Client: The target is a bacteriocin immunity protein from Leuconostoc: MTEKYEEYNLKAVSLIKKMIANLSVNEKELKDLLTKYELDLVADKTSHNFIFPKLQNDFTMYLYEHGFSISKENMQLYFELSQLINKAGFKVMPPLI

The starting nanobody, numbered sequentially, is: EVQLVESGGGLVQPGGSLRLSCAASGYTSSIDAMGWYRQAPGKGREFVAAIERSGSIFYADSVKGRFTISRDNSKNTVYLQMNSLRAEDTAVYYCAAERFSPDFRAYWGQGTQVTVSS

Co-folded model of the target and the binder:
Amino acid sequence: MTEKYEEYNLKAVSLIKKMIANLSVNEKELKDLLTKYELDLVADKTSHNFIFPKLQNDFTMYLYEHGFSISKENMQLYFELSQLINKAGFKVMPPLI
Amino acid sequence: EVQLVESGGGLVQPGGSLRLSCAASGYTSSIDAMGWYRQAPGKGREFVAAIERSGSIFYADSVKGRFTISRDNSKNTVYLQMNSLRAEDTAVYYCAAERFSPDFRAYWGQGTQVTVSS
């Protein structure tokens, strides 16, 4: 369980780093959002359950508020991240409650 | 490819309610999310609410607790229940359908006017 969550955490950080590398100069708000969550995931030793749902919500709201105006590459990475978070089972509530 | 038809707009007093409907037709199997945007005079179009294929629901902060998005069993019609309406909710409301893959594409309805005035 803990080792599997570390695997999800490392994969999420990898996806976020790729997305940041693809950002254009006029995507500062998205860069700041992704950078914050990258740092949170890197620092988190105990509670990635809490981080993943918040990251998913904030990123998805950014997309809706900006008309999904991101690169095709980052759109694909967003879907990969969303699938990863869903596999981890951490949307809003852990399933064991 | 996808056509959207909104209905349910009108004039209502502050504190009142309206229910908007949006029916999708055409190649609807490609739609990953449906939702509502609004545009007030002299302002940009702003996000209101969306429901995704998975059932995930998202609201703008300005409407949380007052508006409810839902859909029918076919997933081709979405509704926006708007309660506790305020003057600042006055806008043209647009239905949108989004396809996320293979390329992002958005489809828009014609808009329906909602006016909140005493």

Consultant: Every structure and outcome here is a computed view of the interface, and none is a laboratory measurement.

Client: What does E52H + S101T do?

Consultant: It gives a better predicted binder and becomes the running best. In CDR2, E52 hydrogen-bonds to target Y64. H52 keeps that bond and, in a shifted pose, also rests against target Y64 and M93, plausibly because its ring offers a flat surface. Position 101 in CDR3 has no lasting contact either way, but the substitutions come together, so neither earns sole credit.

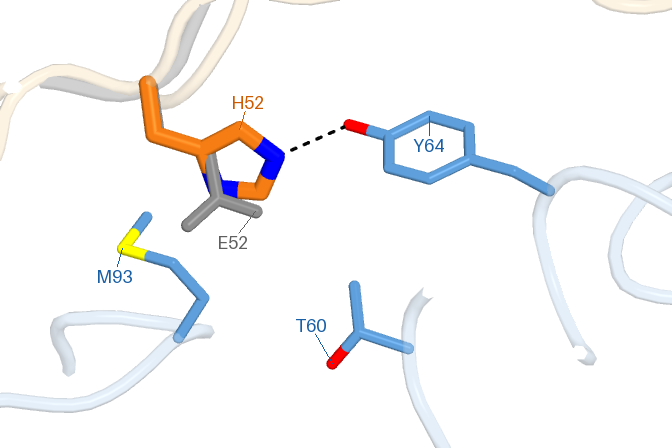
E52H near target T60, Y64 and M93, with the old binder overlaid on the new pose, the old side chain gray, the new orange and target residues blue. Dashes in these pictures mark polar contacts in a single prediction; the text goes by what most predictions agree on, which may be fewer bonds.

Client: What about A106S?

Consultant: It is a far poorer predicted binder. A106 in CDR3 makes no sustained contact, yet with serine the nanobody cannot be placed reliably. The contacts do not explain this.

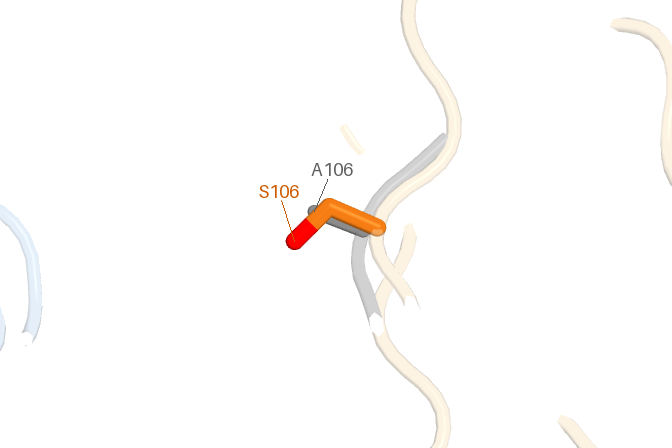
A106S overlaid on the earlier pose, with no target residue near enough to draw.

Client: And H52E + T101S + A106Q?

Consultant: This variant is also a much poorer predicted binder, with no dependable pose. It amounts to the starting design plus A106Q, so giving up the H52 ring against target Y64 and M93 may account for part of the drop.

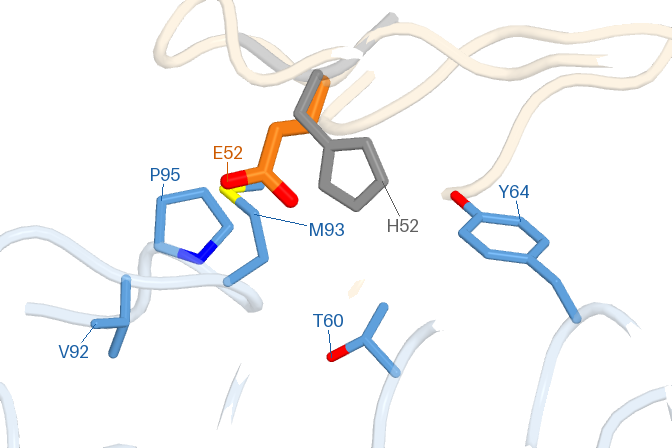
H52E overlaid on the earlier pose, near target T60, Y64, V92, M93 and P95.

Client: How does A50N + S54P + F58A fare?

Consultant: It is a far poorer predicted binder, and its placement is uncertain. All these positions lie in CDR2. A50 sits against target Y64, S54 grazes target K91 and M93, and F58 covers target N57, T60, M61 and Y64. Removing that broad ring is a likely cost, though crowding by asparagine or a proline-stiffened loop could contribute.

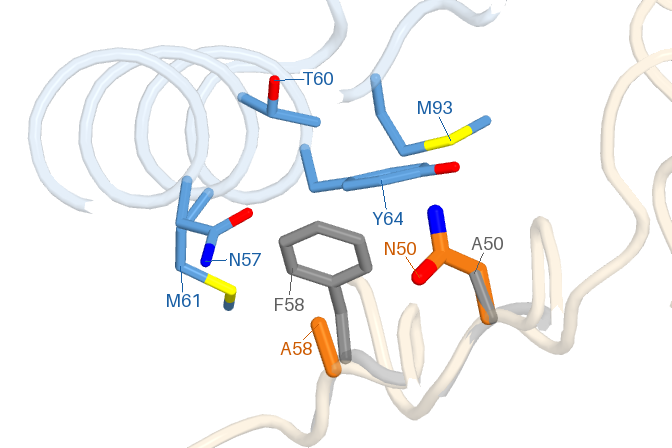
F58A and A50N overlaid on the earlier pose, near target N57, T60, M61, Y64 and M93.

Client: What happens with A33N + E98F + F104L?

Consultant: It is a comparable predicted binder, so the running best stays. In CDR1, N33 packs and hydrogen-bonds with target Y64, which alanine only brushes. In CDR3, F98 lies against target Y64 and F68, and L104 keeps the contact with F68. Binder Y37 and F47 gain contacts, while H52 leaves target Y64 for the backbone of P95. The interface rearranges without a net gain.

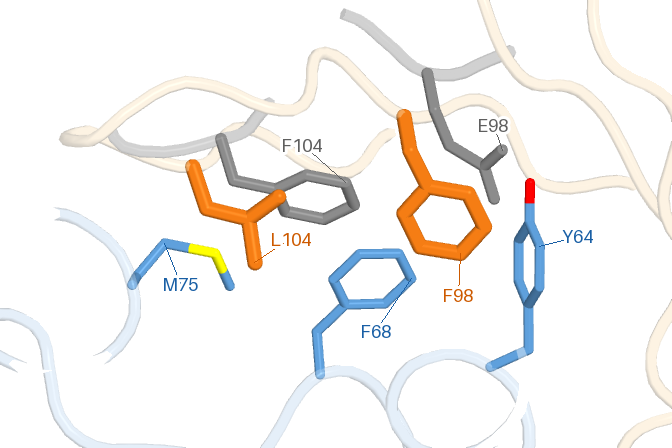
F104L and E98F beside target Y64, F68 and M75.

Client: And Y59H + F100L + F104Q?

Consultant: That makes a poorer predicted binder with no well-defined pose. Y59 in CDR2 hardly reaches target M61, but F100 and F104 in CDR3 both press on target F68. A smaller leucine and a polar glutamine probably cover that ring less well.

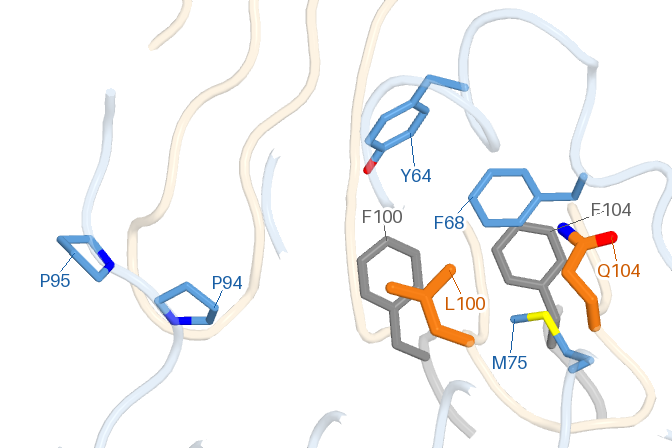
F100L and F104Q with target Y64, F68, M75, P94 and P95.

Client: What does F58I + F104Y give?

Consultant: A much poorer predicted binder, again without a reliable placement. Branched isoleucine may not match the flat F58 ring across target N57, T60, M61 and Y64, and tyrosine adds a hydroxyl to a ring that meets nonpolar target F68. Either could be responsible.

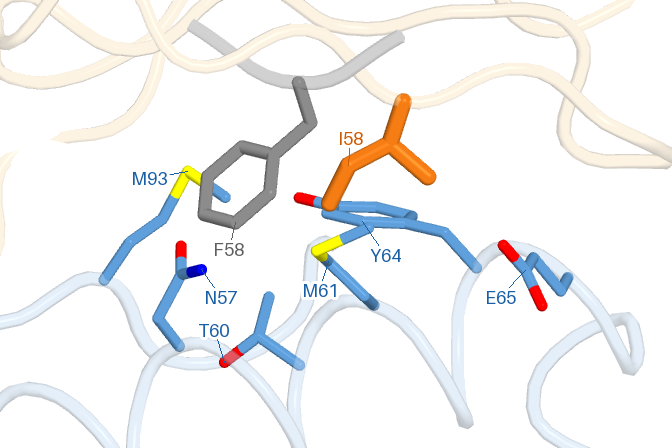
F58I near target N57, T60, M61, Y64, E65 and M93.

Client: How about S54R + P102K?

Consultant: The pair yields a far poorer predicted binder, and no clear pose emerges. S54 only skims target K91 and M93, while P102 in CDR3 leans on target Q76. Added positive charge or a looser loop might matter in this pose, but the contacts leave the cause open.

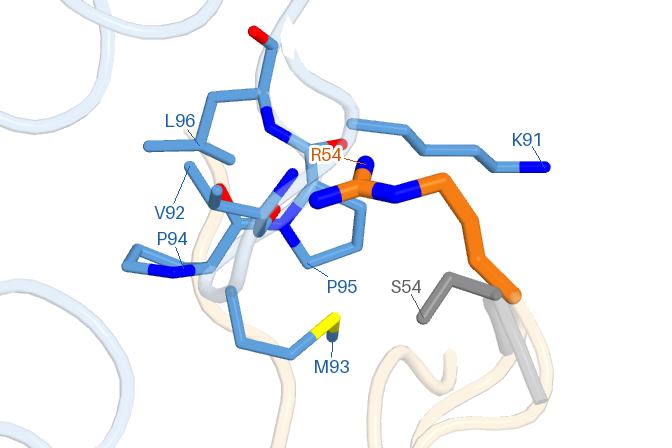
S54R overlaid on the earlier pose, beside target K91, V92, M93, P94, P95 and L96.

Client: And F58H + F100L?

Consultant: It is a much poorer predicted binder whose position on the target is unresolved. Histidine keeps a ring at 58, but a smaller, more polar one for the patch around target M61 and Y64. Leucine removes a ring from target F68. Both changes plausibly weaken nonpolar packing.

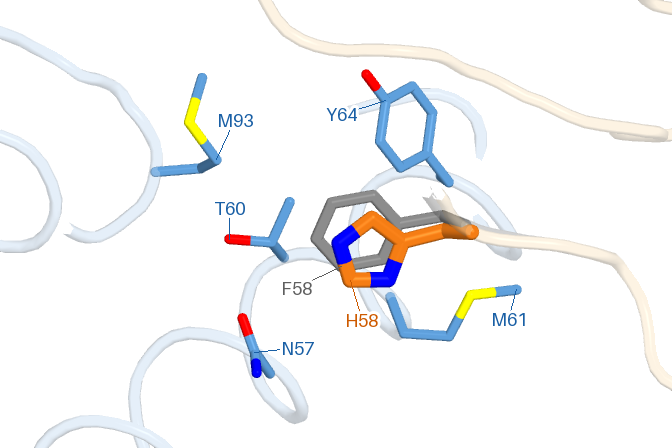
F58H overlaid on the earlier pose, near target N57, T60, M61, Y64 and M93.

Client: What does E98F do alone?

Consultant: It makes a better predicted binder and is carried forward. Glutamate scarcely meets target Y64, whereas phenylalanine packs against both Y64 and F68, so an uncharged ring seems to suit this aromatic patch. In the framework, Y37 gains a hydrogen bond to the backbone of target Y64, and F47 reaches target E65. H52 trades its contacts with target Y64 for a hydrogen bond to the backbone of P95. By comparison, A33N + F104L apparently cancel this benefit in the earlier variant.

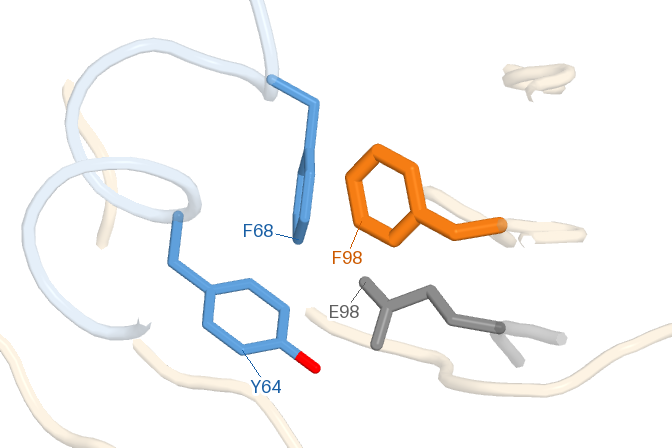
E98F beside target Y64 and F68.

Client: What about S54R + S56T + A106S?

Consultant: It is about as good a predicted binder, and the running best is unchanged. In CDR2, R54 brushes target P95, as serine does, and also I97, while T56 retains the contact with target P94. Binder Y37 and F98 pick up target G67, but F58 loses target L96 and F98 loses target Y64. S106 makes no steady contact and is tolerated here, so its earlier penalty seems to depend on context.

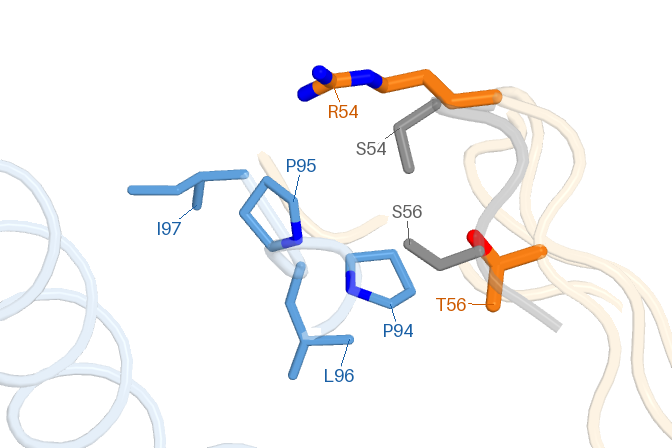
S54R and S56T near target P94, P95, L96 and I97.

Client: And F58A + F100Y?

Consultant: This is a far poorer predicted binder. F58 spans target T60, M61, Y64 and L96, of which alanine keeps only Y64. Y100 holds target F79 and I97 and hydrogen-bonds to the backbone of L96, but lets go of F68. That bond, and a new contact between H52 and target I97, apparently cannot repay the lost packing.

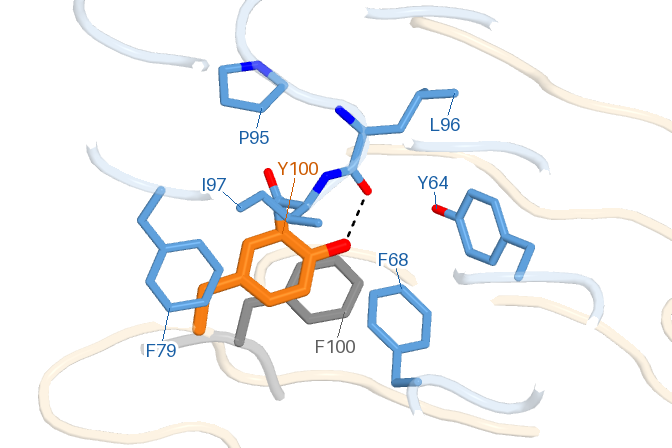
F100Y among target Y64, F68, F79, P95, L96 and I97.

Client: How does A33M + S54W + F100W turn out?

Consultant: It is a much poorer predicted binder, with a shifted pose. M33 packs against target Y64, and W54 only grazes target L96 and I97. W100 keeps target F68 and F79, loses I97 and reaches T60, L63 and Y78, while P102 gains target F79. Meanwhile H52 and F58 both lose target L96, and H52 loses its bond to target P95. The added bulk may pull CDR2 off the target's C-terminal loop.

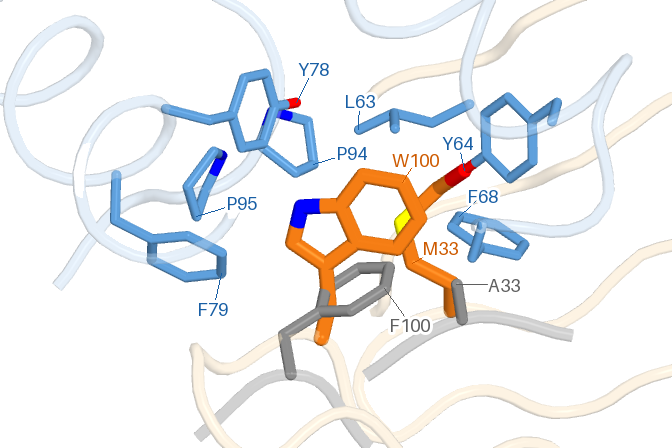
F100W and A33M with target L63, Y64, F68, Y78, F79, P94 and P95.

Client: What comes of S54R + F98W + P102K?

Consultant: A better predicted binder, which becomes the running best. W98 keeps target Y64 and F68 with a broader ring, R54 turns a glancing touch on target P95 into packing, and K102 lightly meets target Q76 and F79, where proline has no steady contact. H52 loses its bond to target P95. S54R + P102K does badly alongside E98, so its effect may depend on a ring at 98, but no substitution is isolated here.

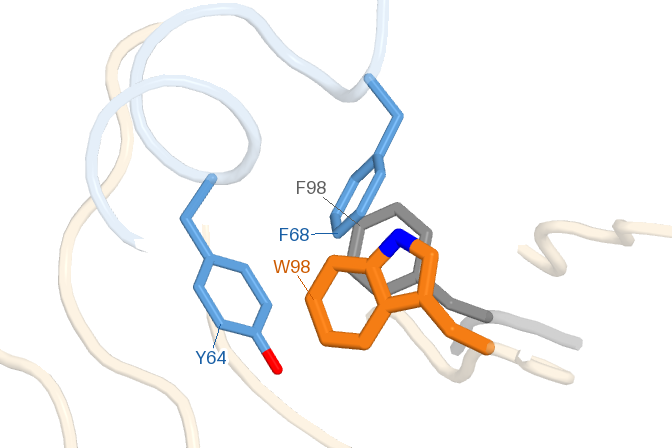
F98W beside target Y64 and F68.

Client: And A33R + S56Y?

Consultant: It is a poorer predicted binder. R33 only skims target Y64 and F68. Unlike the lightly touching serine, Y56 packs against target L96 and I97 and hydrogen-bonds to the backbone of P95. However, F100 moves from target F68 to Y78, which may cost more than Y56 gains.

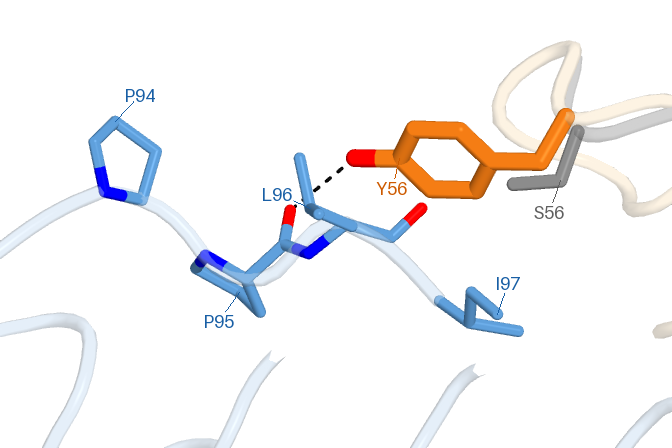
S56Y near target P94, P95, L96 and I97.

Client: What does H52I + S56V + W98V do?

Consultant: It produces a far poorer predicted binder that cannot be placed with confidence. H52 rests on target L96, and S56 lightly touches the same loop. Valine at 98 is probably too small to span target Y64 and F68 as tryptophan does, though the CDR2 changes may share the blame.

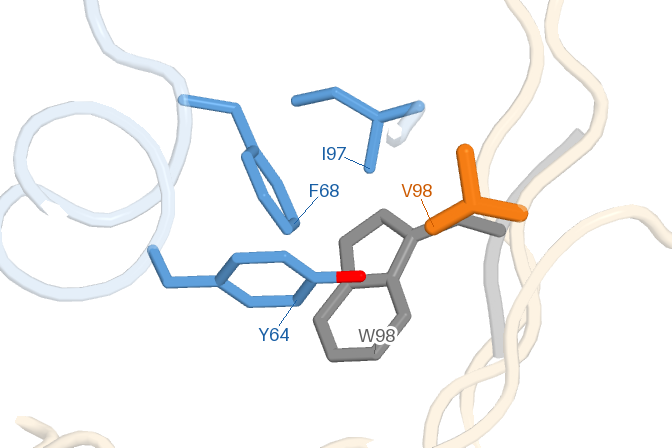
W98V near target Y64, F68 and I97.

Client: And H52F + W98H + K102P?

Consultant: That too is a much poorer predicted binder, with no settled pose. Histidine offers target Y64 and F68 a smaller, more polar ring than W98, a plausible cost. F52 replaces a polar ring beside target L96, and proline replaces a lysine that hardly touches target Q76 and F79. Their effects cannot be separated.

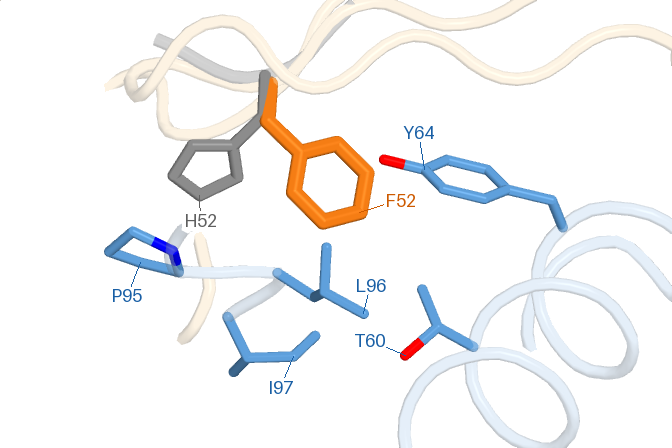
H52F overlaid on the earlier pose, near target T60, Y64, P95, L96 and I97.

Client: Which design is best overall?

Consultant: The one carrying E52H + S54R + E98W + S101T + P102K. It is a far better predicted binder than the start, with moderate confidence in its modelled interface.

Its sequence is: EVQLVESGGGLVQPGGSLRLSCAASGYTSSIDAMGWYRQAPGKGREFVAAIHRRGSIFYADSVKGRFTISRDNSKNTVYLQMNSLRAEDTAVYYCAAWRFTKDFRAYWGQGTQVTVSS

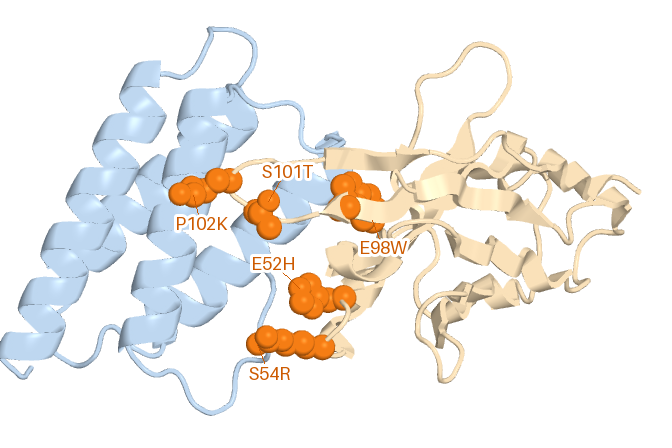
The whole final complex, with the target pale blue, the binder pale orange and side chains that differ from the start as orange spheres.

Client: What does this target want from a binder?

Consultant: The predictions favor aromatic cover for target Y64 and F68. At binder position 98, that means phenylalanine or tryptophan, with phenylalanine's advantage over glutamate the only gain traced to a single substitution. They favor keeping F100 against target Y64, F68 and I97, F104 against target F68 and M75, and F58 across target T60, M61, Y64 and L96. Binder Y37, F47 and the small A50 complete the surface around target Y64, while H52 and R54 meet target L96 and P95.

The predictions disfavor smaller or more polar side chains at 58, 98 and 100, and extra bulk that shifts the pose off the target's C-terminal loop, although this evidence comes mostly from combined substitutions. New hydrogen bonds do not appear to make up for lost packing on target F68.